Designing a minibinder against Sulfitobacter plastocyanin

A phenylalanine on a strand of plastocyanin from Sulfitobacter offers a binder a broad, nonpolar ring. Around it lie a proline-serine loop, several aliphatic side chains and a group of acidic residues. Our binder is a helical protein of 94 residues. Every structure and every effect on binding described here is predicted by computation, not measured.

Target sequence: MLKYSRKSALAFASALSLLASTAQAEEHVVLVLDGSYFPSLVYASPGDTIVFQNDSDNSQTVSGPEGSWTSGPMSPDAEYSLQLEETTPLTFSGEGSDGEMAEGEISYASAPGASE

Starting binder: SSKKEKLEKILEEFVEKLKNSKSAEEYLEEFRKFIKKLEEKEGELNLPVSTIYNTVMNQVEHFQKKHDIDDFESFSKFFKKPVIPYLKRLIKRQ

The predicted pose of the binder on its target:
């Protein structure tokens, strides 16, 4: 009855640690500017988070298509985090103070150079 | 820490060089020099230098699909001005 010995638990824990290292979700910073984003194309995976950071002097709102999600108004220097799911629409947008539309895109390919 | 101070110094030198850039070509030349400095210290600084390079260059490629790269006012709006706070945020999150 010792099939689940300490050696088996260590091997399982070691494998779990390796999986956690290779499967860790990433944060992707997107600056929200007045009428634009940087970067405006985000390479990410489901489970990752996009952190929208308002780096403008104005209130900014970032939303998914047809209002599928929204940050609501972000004052200058505020942040909003969007956790990505497989079903998350792959665009986002917001209107700048001059009526200029900022547009952004998400690609579910791994970002080059982000591999471990 | 000394590591963070080294990064900030390299970034400040890049910012100073950018003040004099007058074209996308000059800007990208200075950006590549900045990346080379980061690569020389990559093991010391623990930065994802290839990710930084790829993010900026992918954004340049994306920009060129919609804009004339010789429109330096637009290029400066989308790259020269925002890349500095972007780099500062990445350094802060290390």
């Amino acid at each position: 009855m010792l099939k689940y010995s300490r050696k088996s638990a260590l091997a399982f824990a070691s494998a779990l640690s390796l999986l956690a290292s290779t499967a860790q979700a990433e944060e992707h910073v997107v600056l929200v500017l007045d009428g634009s984003y940087f970067p405006s194309l985000v390479y990410a995976s489901p489970g990752d988070t996009i952190v929208f950071q308002n780096d403008s002097d104005n209130s900014q709102t970032v939303s998914g298509p047809e209002g599928s999600w929204t940050s609501g108004p972000m004052s200058p220097d505020a942040e909003y985090s969007l956790q990505l799911e497989e079903t998350t629409p792959l665009t986002f947008s917001g209107e700048g103070s001059d009526g200029e539309m900022a547009e952004g895109e998400i690609s579910y390919a791994s970002a080059p150079g982000a591999s471990e | 820490s000394s590591k963070k101070e080294k990064l900030e110094k390299i970034l400040e030198e890049f910012v100073e060089k950018l003040k004099n850039s007058k074209s996308a070509e000059e800007y990208l030349e200075e950006f590549r020099k900045f990346i080379k400095k980061l690569e020389e210290k990559e093991g010391e600084l623990n930065l994802p230098v290839s990710t930084i390079y790829n993010t900026v260059m992918n954004q340049v490629e994306h920009f060129q699909k919609k804009h004339d790269i010789d429109d330096f006012e637009s290029f400066s709006k989308f790259f020269k001005k925002p890349v500095i706070p972007y780099l500062k945020r990445l350094i802060k999150r290390q």

That phenylalanine is the target's F38. From the binder's third helix, Q59 lies against target F38, P39 and S40 and hydrogen bonds to S40. From the fourth, F79, P82, V83 and Y86 gather around the ring, while R89 forms a salt bridge with target D77, and R93 with target E27 and E79. Each round mutates the best binder so far, called the reference, and is compared with it.

Round 1 combines P82F and Y86P, and the variant scores far below the reference. Both original residues touch target F38, and Y86 also touches P39. Afterward, the binder has no reliable placement on the target. Proline removes an aromatic surface and cannot donate a helical backbone hydrogen bond, while phenylalanine adds bulk. Either could be responsible.

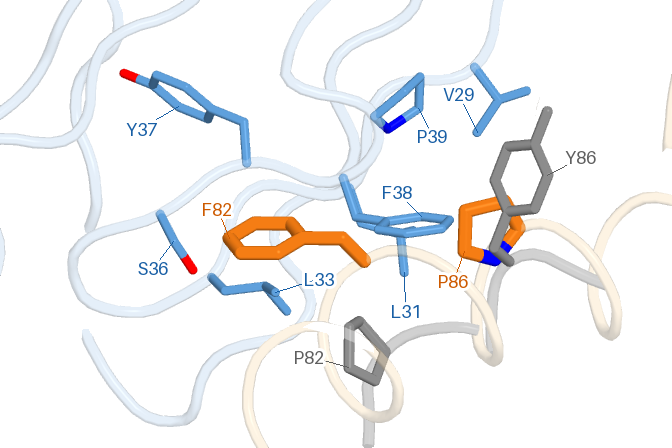
Y86P and P82F near target L31, F38 and P39, overlaid on the earlier pose, with old side chains gray, new ones orange and target residues blue. These views use one predicted model apiece and draw its polar contacts as dashes; the discussion ignores those that don't recur across predictions.

In round 2, N58S with K77Q is predicted to improve binding. The smaller serine keeps the asparagine's contact with target Y43, while the neutral glutamine gives up the lysine's salt bridge to target E100. The binder shifts, and its T51 gains a hydrogen bond to target E26. The new placement may outweigh the lost charge pair, though neither mutation can be credited alone. Both enter the reference.

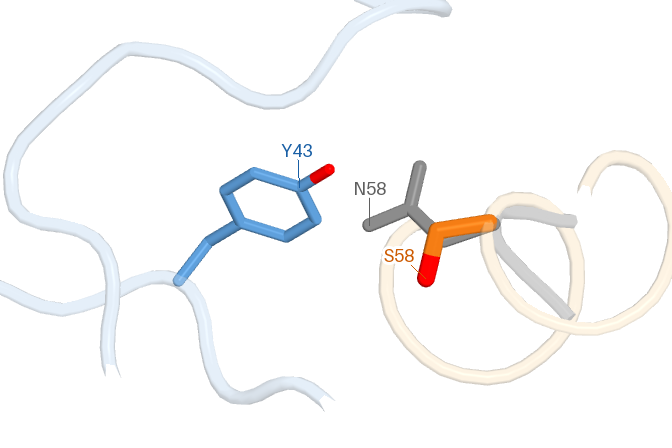
N58S beside target Y43, with the old binder overlaid on the new pose.

Round 3 brings Y53R and K92P, which are predicted to impair binding severely. Binder Y53 has no stable contact with the target and K92 only grazes target D77, yet the variant cannot be placed with any certainty. Lost contacts explain little here. A proline could distort the fourth helix between R89 and R93, or replacing the tyrosine could disturb the binder's own packing.

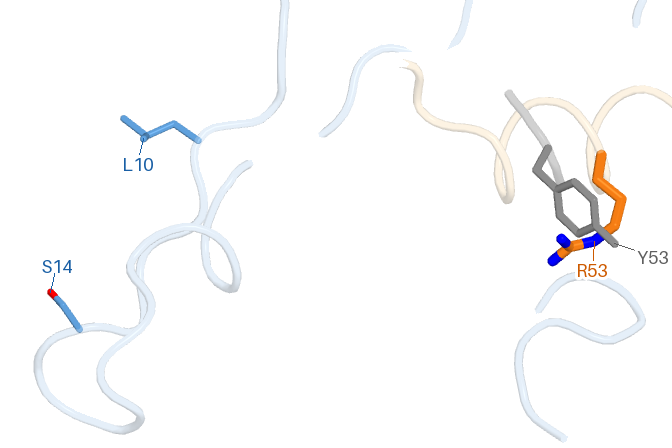
Y53R with target L10 and S14.

Q59A, in round 4, is predicted to diminish binding sharply. In this reference the glutamine rests against target F38 and P39, and with alanine no dependable complex emerges. A methyl group probably cannot span the distance to that surface, and it has no amide to offer the loop.

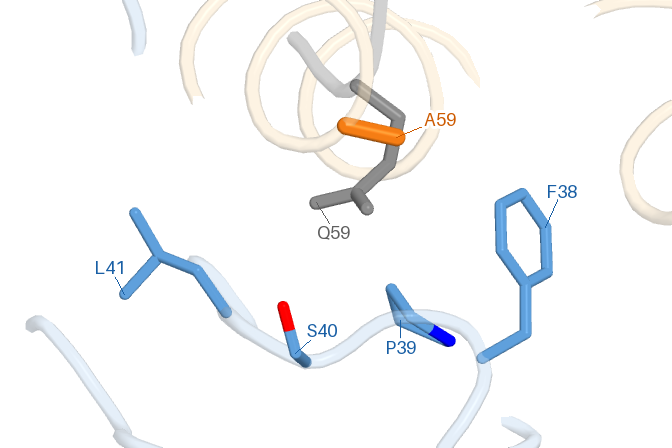
Q59A with target F38, P39, S40 and L41.

Round 5 makes S50T, which scores far below the reference. Neither side chain holds a lasting contact with the target, but the binder moves, losing the hydrogen bond from T51 to target E26 and the contact of R93 with target V29. Threonine's branching may sit poorly in the helix, although local contacts do not explain so large an effect.

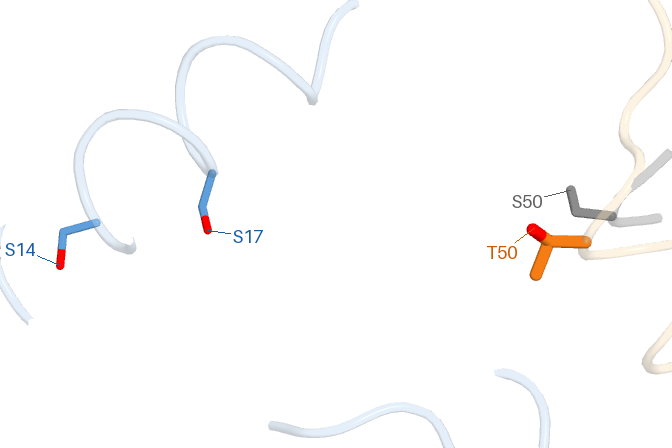
S50T with target S14 and S17.

With V83E in round 6, the mutation is predicted to impair binding greatly. The valine lies against target F38, whereas the glutamate variant finds no well-defined binding position. The likely cost is placing a carboxylate, which prefers water, against a nonpolar ring on an already acidic target.

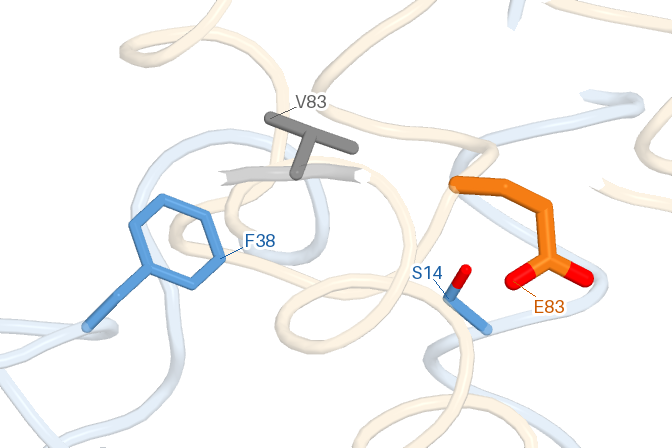
V83E with target S14 and F38, overlaid on the earlier pose.

Round 7 pairs F78Y with L90A, and the result scores well below the reference, by a large margin. Binder F78 only brushes target F38, and L90 covers target V29. After mutation the placement becomes uncertain. Alanine removes most of the leucine's hydrophobic surface and tyrosine adds a hydroxyl that needs room and a partner, so either change may be at fault.

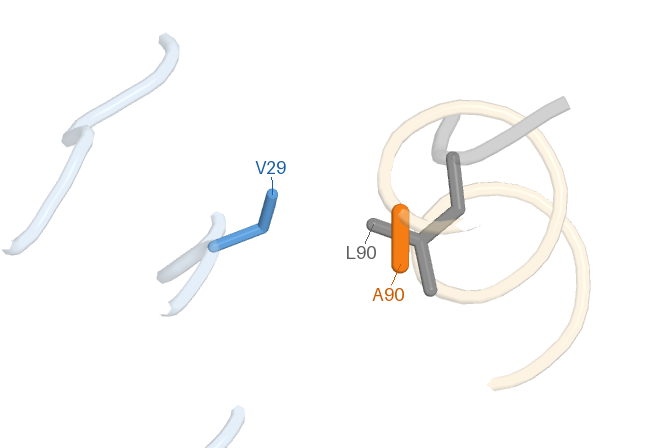
L90A beside target V29.

Round 8 tests F78L alone, and it is predicted to diminish binding strongly. The light touch on target F38 disappears and the binder shifts. Q59 loses target P39, R89 loses target L31, and R93 loses target V29. Such scattered losses suggest that the phenylalanine helps position the binder's helices, a role that its slight target contact would not reveal.

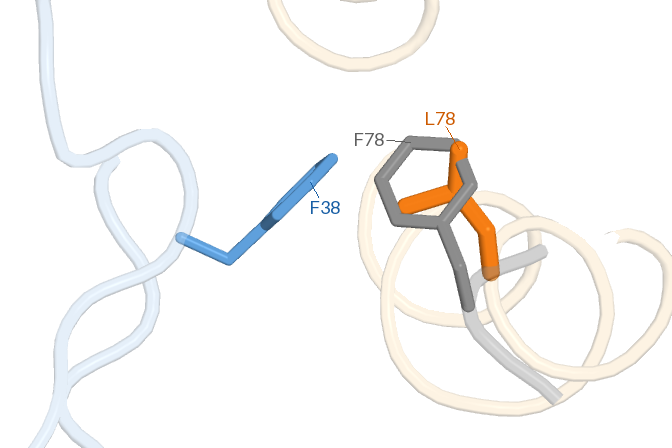
F78L beside target F38.

P82L and Y86L come together in round 9 and score far below the reference. P82 meets target F38, and Y86 now spreads across target V29, L31, F38 and P39. With leucines at both positions, no trustworthy arrangement is predicted. Leucine is hydrophobic but lacks tyrosine's reach and flat face, so shape may matter, though the two mutations cannot be separated.

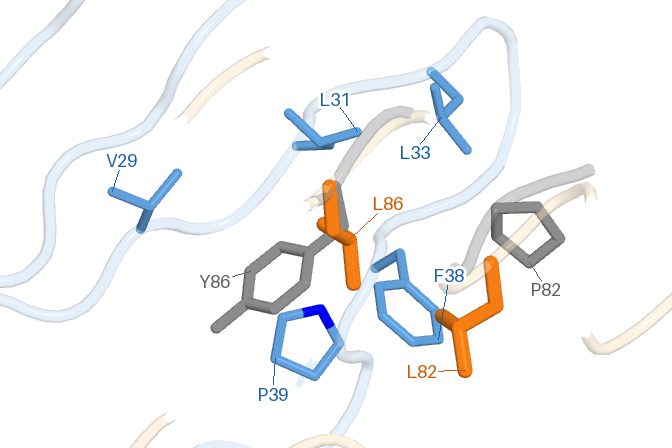
Y86L and P82L with target V29, L31, L33, F38 and P39, overlaid on the earlier pose.

In round 10, Y86F is predicted to impair binding heavily. The ring that covers target V29, L31, F38 and P39 is retained, yet the complex is no longer reliably defined. Only the hydroxyl is removed, so it appears to matter. The tyrosine shows no hydrogen bond to the target, however, and the contacts leave the reason open.

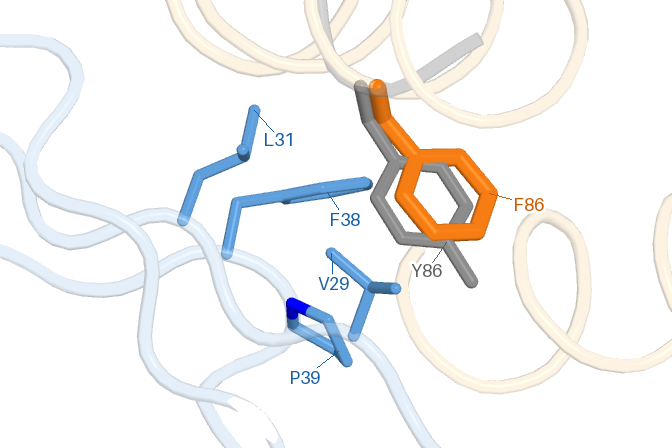
Y86F with target V29, L31, F38 and P39.

Round 11 introduces S50K and Y53F, a pair predicted to diminish binding greatly. Unlike the serine, K50 reaches target A114, and binder N54 gains a contact with target A111. Position 53 stays clear of the target, while R93 loses target V29. The additions near the target's tail evidently do not compensate, and the contacts do not say which mutation is costly.

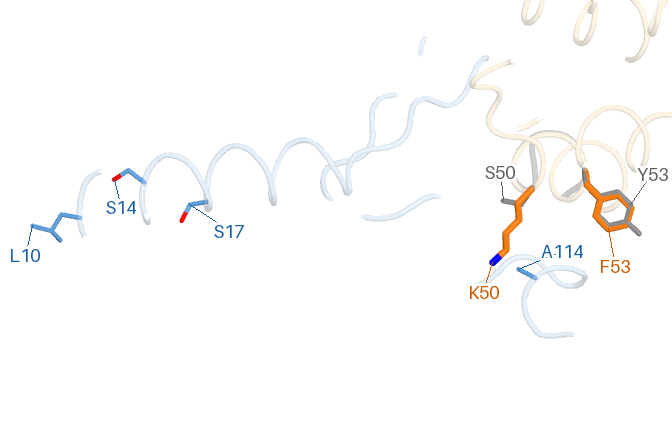
S50K and Y53F with target L10, S14, S17 and A114.

P82K, the mutation of round 12, is predicted to boost binding. Where proline touches only target F38, lysine reaches both F38 and L33. The binder shifts and gives up the bond from T51 to target E26, but Q59 gains a hydrogen bond to the backbone of target S40, and F78 settles against F38. Lysine's methylene chain can cover nonpolar surface while its charged tip stays in water, which may suit this edge of the patch. K82 joins the reference.

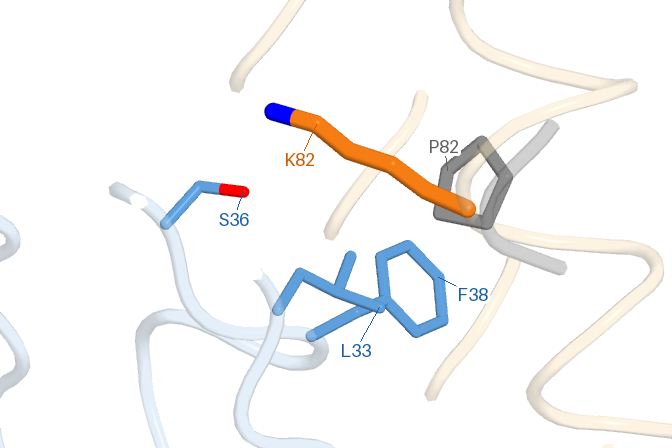
P82K with target L33, S36 and F38.

Round 13 changes the same position with K82L, and the variant scores far below the new reference. Leucine keeps target F38 but loses L33. As the binder moves, Q59 loses its hydrogen bonds to both the backbone and side chain of target S40. This suggests that length and flexibility, and perhaps charge, count for more here than hydrophobicity alone.

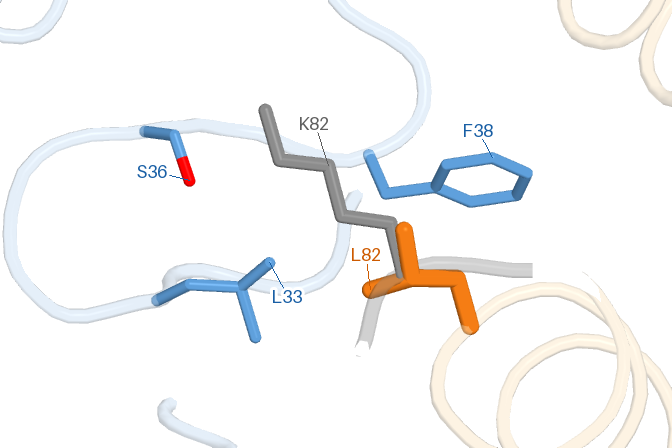
K82L with target L33, S36 and F38.

Round 14 combines M57R and H62L, and this variant scores above the reference. M57 has no persistent target contact, whereas arginine hydrogen bonds to the backbone of target P112. H62 by now only skims target S40, whereas leucine rests against target L41. Arginine is a good donor for a backbone carbonyl and leucine a natural partner for another leucine, so either or both may help. Both are carried forward.

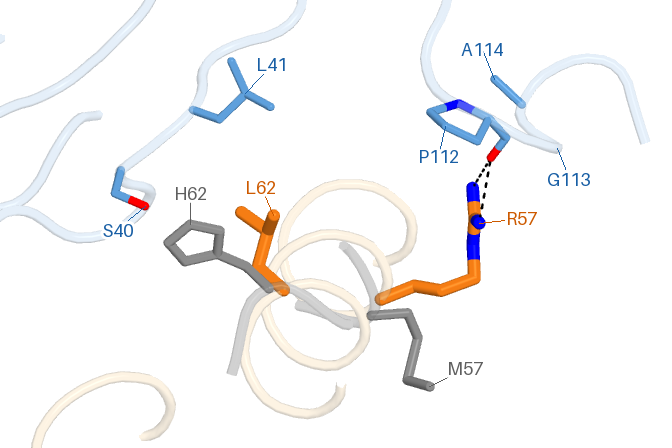
M57R and H62L with target S40, L41 and P112 to A114.

In round 15, Q59N with L62T is predicted to impair binding. Asparagine keeps the contacts with target F38 and P39 and the bond to the S40 backbone, but loses the bond to the S40 side chain. Threonine loses target L41. The binder shifts, and R93 no longer hydrogen bonds to target Q53. Both replacements are shorter and plausibly fall short of their partners.

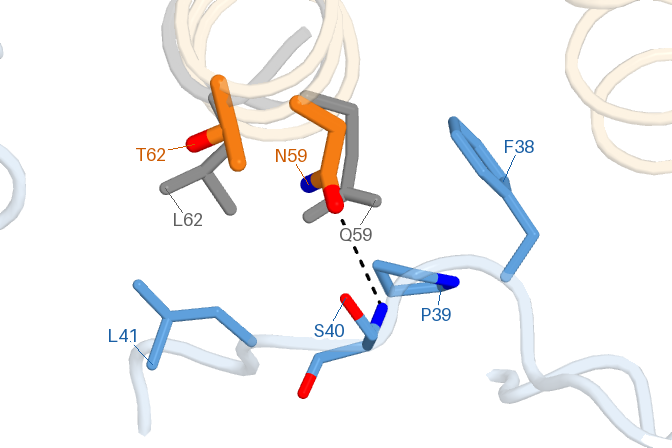
Q59N and L62T with target F38, P39, S40 and L41.

N54H and R57E, in round 16, score about level with the reference, which is retained. Binder N54 has only a faint contact with target A114, while histidine lies against target G113 and A114. Glutamate loses the arginine's bond to target P112, and the binder shifts. The gain and loss may cancel, or contacts with this tail may simply count for little.

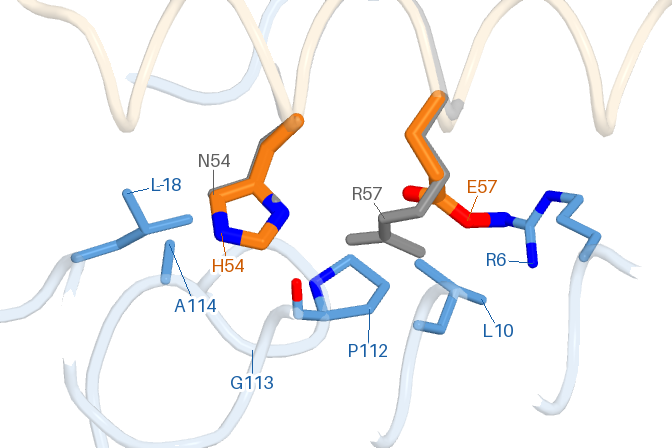
R57E and N54H with target residues including P112, G113 and A114, with the old binder overlaid on the new pose.

Round 17 joins Q59I to F78V, and the pair is predicted to diminish binding drastically. In the reference, both residues touch target F38, and Q59 also meets P39 and bonds to S40. The variant has no credible placement. Isoleucine's side chain cannot hydrogen bond and valine lacks the ring. Each position has already proved sensitive alone, so both may contribute.

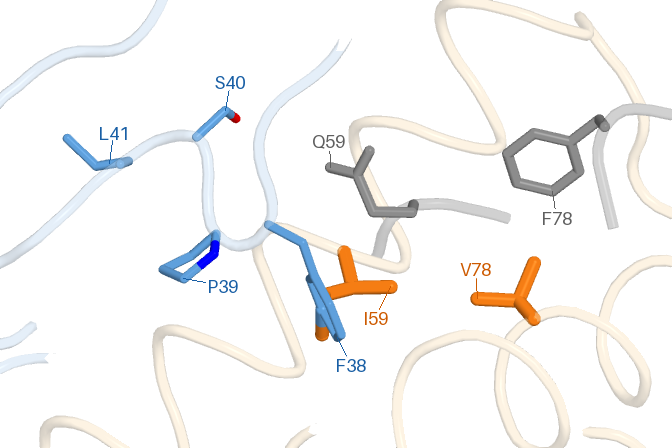
Q59I and F78V with target F38, P39, S40 and L41.

The best design overall is therefore that of round 14, carrying M57R, N58S, H62L, K77Q and P82K. It scores far above the starting binder, and its interface is predicted with confidence.

Final binder: SSKKEKLEKILEEFVEKLKNSKSAEEYLEEFRKFIKKLEEKEGELNLPVSTIYNTVRSQVELFQKKHDIDDFESFSQFFKKKVIPYLKRLIKRQ

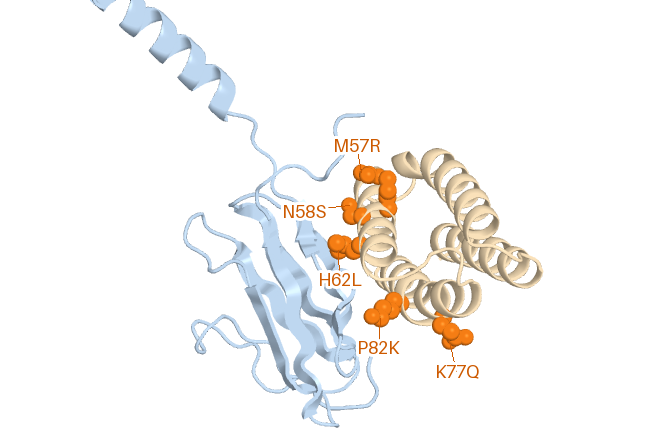
The final complex, with the target pale blue, the binder pale orange and side chains that differ from the start as orange spheres.

For this target, the predictions favor a binder that surrounds F38 with closely fitted side chains: phenylalanine at binder position 78, a long, flexible lysine at 82 that also reaches target L33, a nonpolar valine at 83, and tyrosine, hydroxyl included, at 86. They favor glutamine at 59, whose length and amide suit target S40. Binder L62 against target L41 and L90 against target V29 extend the nonpolar surface, though these positions were changed only in pairs. R89 and R93, never mutated, pair with the target's acidic D55 and D77, and E27 and E79, respectively. Contacts with the target's tail seem more negotiable.

The predictions argue against an acid at binder position 83, leucine at 78 or 82, shortening Q59 and, more tentatively, new prolines within the fourth helix. They also favor keeping binder S50, since even a conservative change at a position with no lasting target contact can displace the modelled interface.